Shaping an antibody Fv against a bacterial HPt domain-containing protein

Target: MTIVYEIDKELEEIVPAFMNARNKDIELLKNFFAEKNYEEIRSIGHKVKGTAGSYEFMGLSEIGGKMEKAATDHDDASLEKLIVEYEDHVSQIQIKYI

Starting Fv: VH: DVKLVESGGGLVKLGGSLKLSCAASGFTIRRSNTSWVRQTPEKRLELVAVIQRKSYYEYYPDTVKGRFTISRDNAQNTLYLQMSSLKSEDTALYYCARAAVLIPFGIDYWGQGTTLTVSS VL: DVVMTQTPLSLPVSLGDQASISCRSSQSLYDDEFGDLLHWYLQKPGQSPKLLIYKASERESGVPDRFSGSGSGTDFTLKISRVEAEDLGVYFCSQAWFYEPTFGGGTKLEIK

Here is the predicted structure of the unmutated complex.
Amino acid sequence: MTIVYEIDKELEEIVPAFMNARNKDIELLKNFFAEKNYEEIRSIGHKVKGTAGSYEFMGLSEIGGKMEKAATDHDDASLEKLIVEYEDHVSQIQIKYI
Amino acid sequence: DVKLVESGGGLVKLGGSLKLSCAASGFTIRRSNTSWVRQTPEKRLELVAVIQRKSYYEYYPDTVKGRFTISRDNAQNTLYLQMSSLKSEDTALYYCARAAVLIPFGIDYWGQGTTLTVSS
Amino acid sequence: DVVMTQTPLSLPVSLGDQASISCRSSQSLYDDEFGDLLHWYLQKPGQSPKLLIYKASERESGVPDRFSGSGSGTDFTLKISRVEAEDLGVYFCSQAWFYEPTFGGGTKLEIK
């Protein structure tokens, strides 16, 4: 299953580093959740919301925003589901530069 | 070559409404993150609103949330700020601004500003 | 909100002096992906602000090398090695926390 993002070619320079960082966030999110470190999850959620939104990855931005809110609320059930959704989303991304 | 020109400022009564405009040239507003930043009479700079490129996401600080709306008209290459329920603390010089994509969230261009004065 | 504190509020200098402006953040601005999310702006008299230094230490295009930024985390400094007349104005630091920037109160660089 693939999630295709059509990204302006002017962003090509930064997208590989962005995707690498989003992949690294997968294990960080799992570890912070196990530790109940909600502030770090909130921080990652906030960063993903902002950067993904700015770089036109709007589905990913939405997940970031939901994680930020769930972390702020200490909502474990939502966070567990959202971290799985985040990992699934990131692993399925394909980029088409336009 | 990049130019941002604000207009629509003026004198408005408490509780009133006003819409600011920002005409952009030298770049496509739809493909840029743009914002409104105000400078108070005390010379403090405060973010007022942000709209992400392609109009997918908007942000407002709590001081204006629910009262101000950022928007744009891609055909006219123009950014707007609709303001309502105006308070005396909204008196300021309002700048239109563009954030650089490659400088994380840094503002690389500012307009000259348009003044809003809220009178009692 | 992230509070940005600048000192001094006013900095009188003679032309050719070295100048130093401090900016302190209420929380760390260091990000392992982006570095320090701290920017400096100069607002010359009668003008709008303009980007001067980004990511704490990087000069914007066209900014002379007499300007340098340093610091990391919560404490940042802007230095001007030899002040020139065109450097006069108000300097603002800003944190850039992904769409929620806040600004320092400004430092007015002026001729004594």

The site is mostly helical. The heavy chain pairs H:Arg31, H:Arg53 and H:Lys54 with an acidic patch formed by target Asp8, Glu10 and Glu56. The light chain sets acidic side chains around target Lys47 and aromatic rings over His46, Gly50 and Thr51. Binder residues carry H: or L: and are numbered sequentially along each chain; unprefixed residues belong to the target. All structures and binding effects here are computed, with none measured experimentally.

The first mutant changes H:Arg53 to Ser and L:Phe34 to Trp, and predicted affinity is about the same. In CDR-H2, serine gives up salt bridges to Asp8, Glu10 and Glu56, while the larger ring in CDR-L1 keeps Thr51 and reaches Tyr55. The effects may offset each other. The starting Fv remains the baseline.

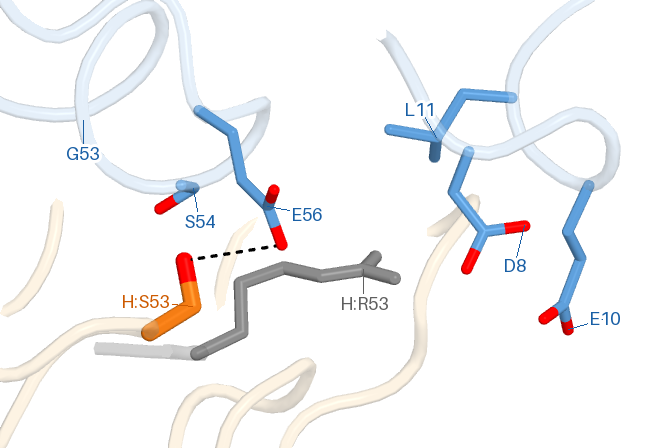
H:Arg53 to Ser near Asp8, Glu10 and Glu56, with the old side chain gray, the new one orange and target residues blue. The close-ups each come from a single predicted structure, whose polar contacts are dashed; a bond that most other predictions lack is treated as absent in the text.

Changing H:Tyr57 to Asn, L:Tyr99 to Thr and L:Glu100 to Asp gives a better predicted binder. The CDR-H2 tyrosine's hydrogen bond to Lys49 disappears, as does the CDR-L3 tyrosine's contact with Gly50 and Ser54; neither acid at L:100 holds the target. H:Arg53 gains a hydrogen bond to the Ser54 backbone but loses Asp8. Smaller side chains may let the loops settle, though the contacts offer no clear explanation. All three changes enter the baseline.

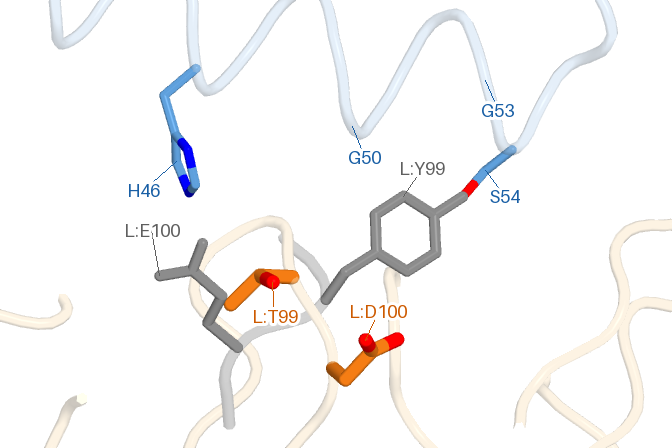
L:Tyr99 to Thr and L:Glu100 to Asp, with His46, Gly50 and Ser54.

With H:Gln52 to Asn and H:Leu102 to His, computed binding goes up. Glutamine rests against Gly53, whereas the shorter asparagine hydrogen-bonds to its backbone, which glycine leaves accessible. In CDR-H3, histidine only grazes Ile14, much as leucine does, and H:Phe105 gains contact with Ser54. A closer fit is plausible, but neither change can be credited alone. Both are kept.

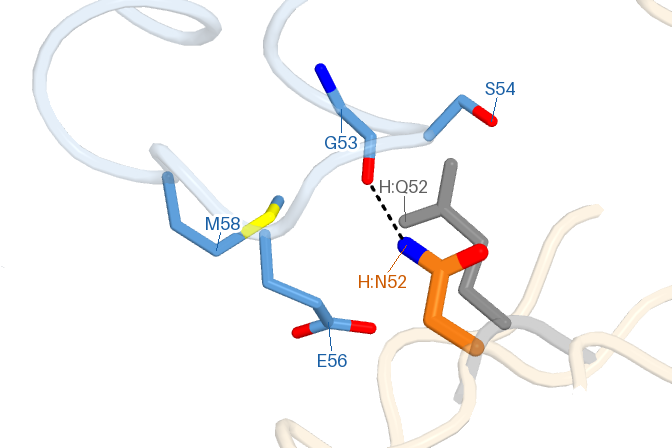
H:Gln52 to Asn beside Gly53 and Ser54.

A mutant carrying H:Glu58 to Thr and H:Val101 to Ile underperforms the baseline in silico. Position H:58 has no lasting contact either way. Isoleucine in CDR-H3 adds Glu10 to valine's contacts with Leu11 and Ile14, but H:Asn52 loses its bond to Gly53. The extra bulk may displace the neighboring loop.

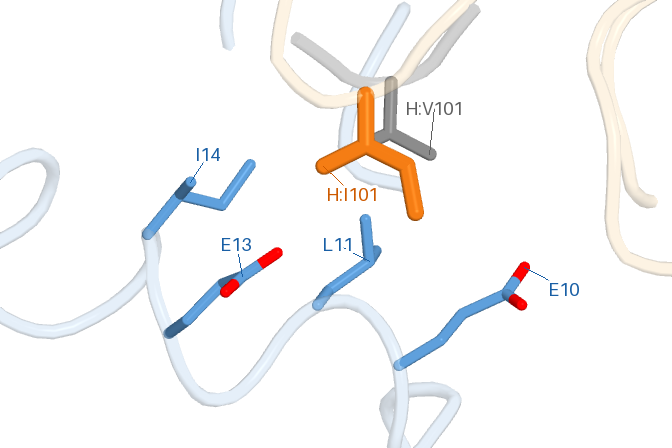
H:Val101 to Ile among Glu10, Leu11 and Ile14.

Changing H:Ser32 to Tyr and H:Asn33 to Glu in CDR-H1 is predicted to diminish binding. Neither residue at H:32 engages the target. H:Asn33 hydrogen-bonds to both the backbone and side chain of Ser54, and glutamate keeps neither bond, perhaps because it is longer and lacks the amide's donor group.

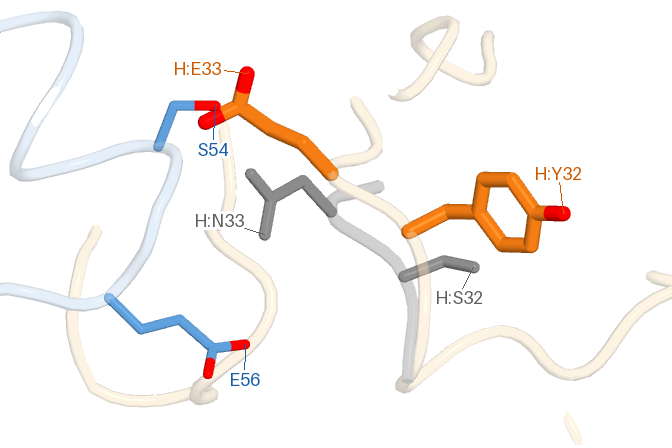
H:Asn33 to Glu and H:Ser32 to Tyr, with Ser54 and Glu56.

After L:Asp32 to Asn and L:Phe98 to Arg, predicted affinity is far lower. The CDR-L1 salt bridge to Lys47 becomes a hydrogen bond. In CDR-L3, a ring covering His46, Lys47 and Thr51 gives way to an arginine that bonds to Ser43. Removing a negative charge and adding a positive one beside Lys47 probably costs more than the new bonds repay.

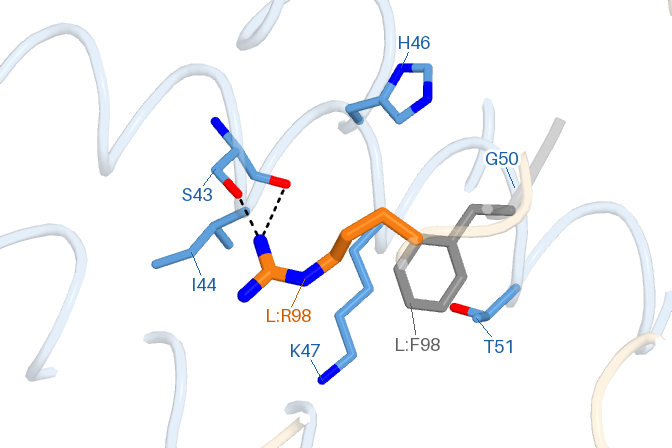
L:Phe98 to Arg near Ser43, His46, Lys47 and Thr51.

Pairing H:Ser55 to His with H:Phe105 to Lys makes a much poorer predicted binder. In the baseline, the H:Ser55 backbone bonds to Glu56, and the CDR-H3 ring lies across Gly50, Thr51 and Ser54. The mutant cannot be placed reliably, so its contacts are unknown. These small target residues plausibly suit a flat ring better than a buried charge.

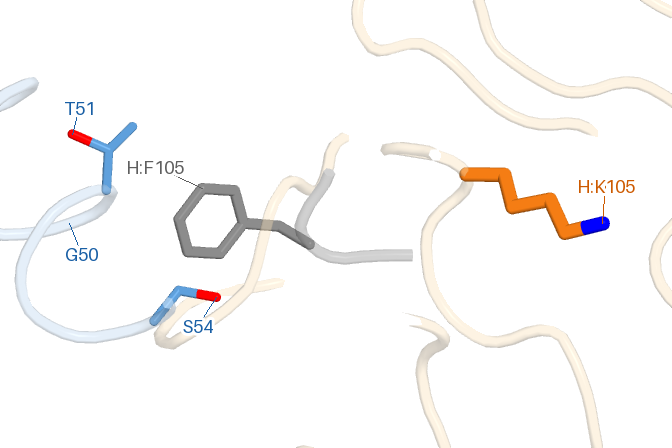
H:Phe105 to Lys, laid onto the baseline pose, with Gly50, Thr51 and Ser54.

The mutant with H:Ala100 to Asp and L:Asp100 to Glu outperforms the baseline in silico. Position H:100 makes no steady contact before or after. The restored CDR-L3 glutamate, one carbon longer than aspartate, hydrogen-bonds to His46. The pose also shifts: H:Asn52 trades Gly53 for Ser54, H:Arg53 pairs with Glu10, and the H:Val101 backbone bonds to Tyr55. The benefit may therefore be spread across the interface. Both changes are carried forward.

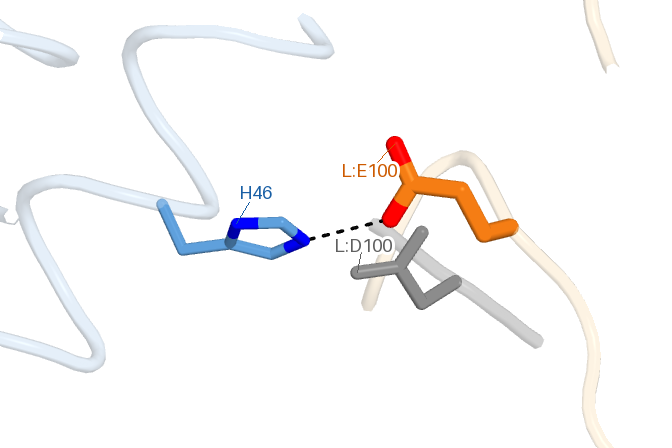
L:Asp100 to Glu beside His46, with the old binder laid onto the new pose.

With L:Leu37 to Arg and L:Phe98 to Gly, computed binding goes down. Leucine only brushes Lys47; arginine lies against it and bonds to Thr51, but brings its charge near Arg22. Glycine leaves His46 and Lys47 largely uncovered. Both repulsion and the missing ring could contribute.

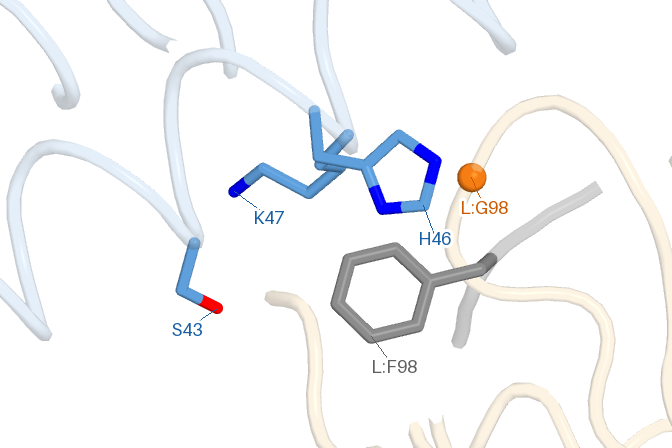
L:Phe98 to Gly near Ser43, His46 and Lys47.

Together, H:Arg31 to Lys, L:Glu33 to Lys and L:Phe34 to Trp are predicted to diminish binding sharply. No dependable pose emerges, leaving only the old contacts as clues. H:Arg31 pairs with Asp8 and Glu10, L:Glu33 with Lys24, and L:Phe34 nestles against Ile14, Ala17 and Phe18. Charge reversal opposite Lys24 is a likely cause, though it is not tested alone.

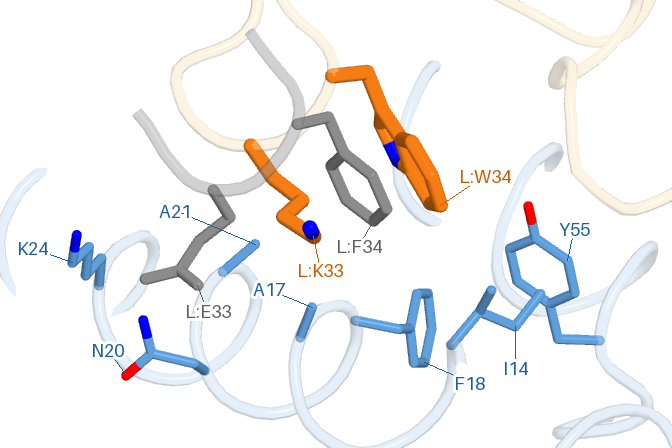
L:Glu33 to Lys and L:Phe34 to Trp, with Ile14, Phe18, Asn20 and Lys24.

Changing H:Tyr59 to His, L:Phe98 to Met and L:Thr99 to Lys leaves predicted affinity much lower. Both original rings contact His46, and the threonine sits against Gly50 and Thr51. In the shifted pose, methionine just skims His46 and the other two disengage, suggesting that flexible chains cover this helix poorly.

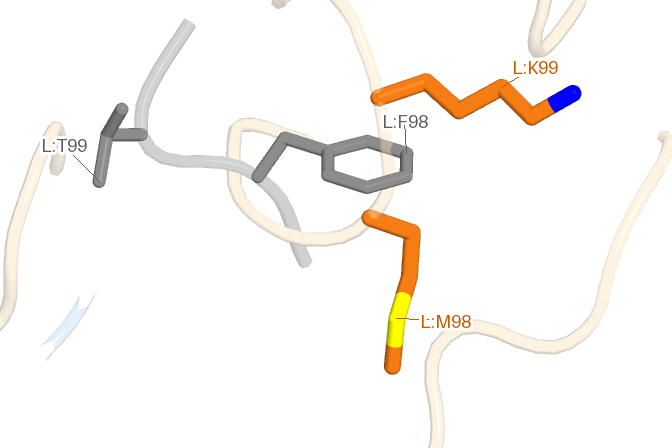
L:Phe98 to Met and L:Thr99 to Lys, with the old binder laid onto the new pose.

A mutant combining H:Arg31 to Lys, H:Val101 to Ile and L:Phe98 to Asn underperforms by a wide margin in silico. The original residues hold the acidic patch, Tyr55, and the His46 and Lys47 pair, respectively. The new pose is too uncertain to explain the result, although each position also features in an earlier loss.

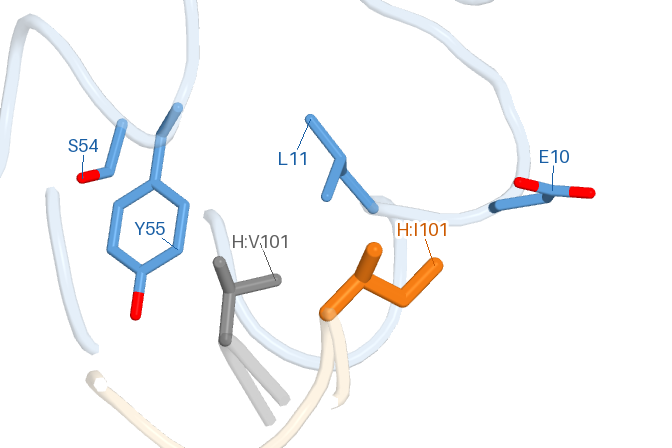
H:Val101 to Ile near Leu11, Ser54 and Tyr55.

With H:Asn33 to Arg, H:Asn52 to Tyr and H:Tyr56 to His, computed binding goes down steeply. Both asparagines hydrogen-bond to Ser54, and their larger replacements make only glancing contacts. Histidine loses the tyrosine's hold on Met58. The pose moves and salt bridges to Glu10 and Glu56 break, as might be expected if there is little room around Ser54.

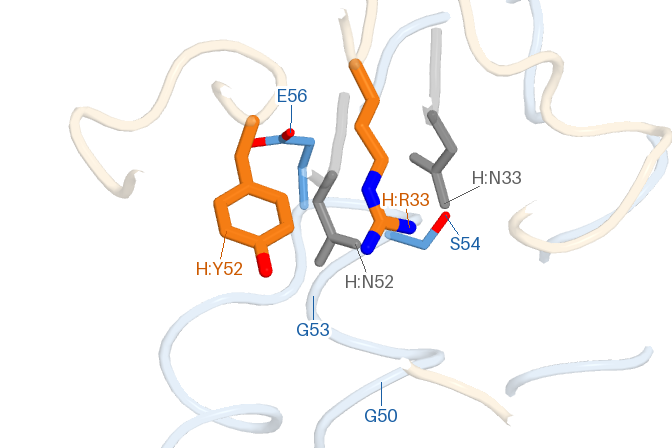
H:Asn52 to Tyr and H:Asn33 to Arg, with Gly53, Ser54 and Glu56.

Changing H:His102 to Val and L:Asp32 to Ser leaves predicted affinity essentially unchanged. Valine loses histidine's bond to the Glu10 backbone but lies against Glu13 and Ile14. Serine replaces a salt bridge to Lys24 with a hydrogen bond. These seem fair exchanges, and the baseline stands.

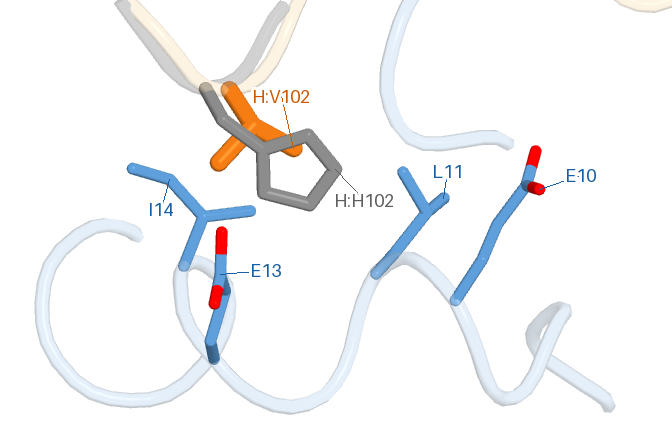
H:His102 to Val beside Glu10, Glu13 and Ile14.

The combination of H:Arg53 to Leu, H:Tyr56 to Phe and L:Phe34 to Trp is a far poorer predicted binder. Leucine cannot keep the salt bridges to Glu10 and Glu56, phenylalanine loses Met58, and tryptophan leaves the patch at Ile14, Ala17 and Phe18. The first mutant tolerates both loss of this arginine and the same tryptophan, so the penalty may reflect the newer pose, leucine itself or the change at H:56.

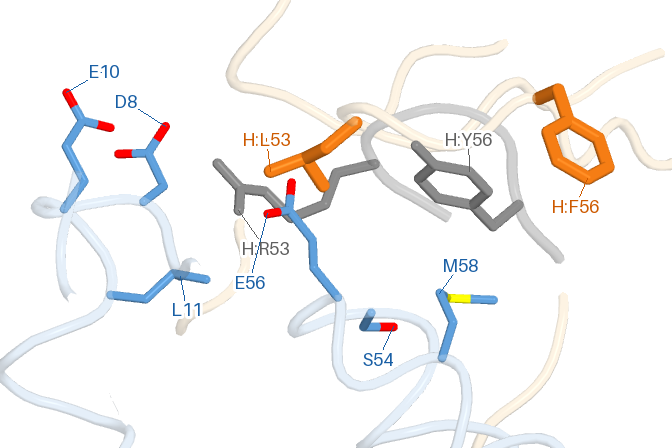
H:Arg53 to Leu and H:Tyr56 to Phe, with Glu10, Glu56 and Met58.

The best design overall carries H:Gln52 to Asn, H:Tyr57 to Asn, H:Ala100 to Asp, H:Leu102 to His and L:Tyr99 to Thr, with L:Glu100 restored. Its predicted affinity is far higher than that of the starting Fv, and its interface is modelled with confidence.

Final Fv: VH: DVKLVESGGGLVKLGGSLKLSCAASGFTIRRSNTSWVRQTPEKRLELVAVINRKSYNEYYPDTVKGRFTISRDNAQNTLYLQMSSLKSEDTALYYCARADVHIPFGIDYWGQGTTLTVSS VL: DVVMTQTPLSLPVSLGDQASISCRSSQSLYDDEFGDLLHWYLQKPGQSPKLLIYKASERESGVPDRFSGSGSGTDFTLKISRVEAEDLGVYFCSQAWFTEPTFGGGTKLEIK

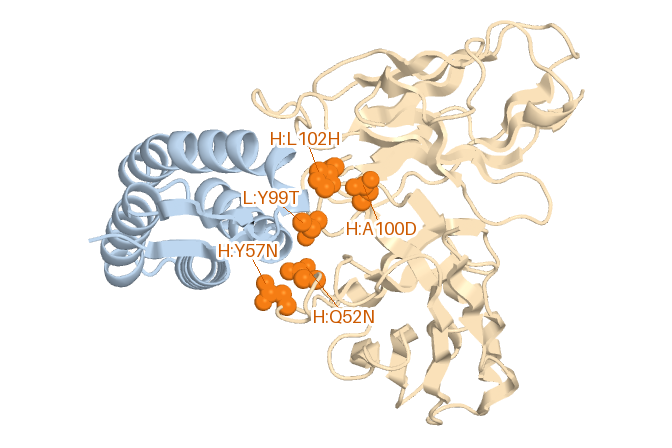
The final complex, with the target pale blue, the binder pale orange and side chains that differ from the start as orange spheres.

Against this target, the predictions favor matched charge on both sides of the site. Basic H:Arg31, H:Arg53 and H:Lys54 face Asp8, Glu10 and Glu56, while acidic L:Asp31 and L:Glu33 face Lys47 and Lys24. Between them, they favor short amides at H:33 and H:52 for Ser54, compact H:Val101 and L:Thr99, and a glutamate at L:100 that reaches His46. Phenylalanines supply nonpolar cover: H:105 over Thr51 and Ser54, L:98 over His46 and Lys47, and L:34 against Ile14 and Phe18. Positions H:102 and L:32 appear more forgiving.

The predictions disfavor positive charge near Lys24 or Lys47, bulky replacements for the asparagines at Ser54, and loss of the rings at L:98 or H:105. Because every mutant combines changes, these preferences for single positions remain inferences.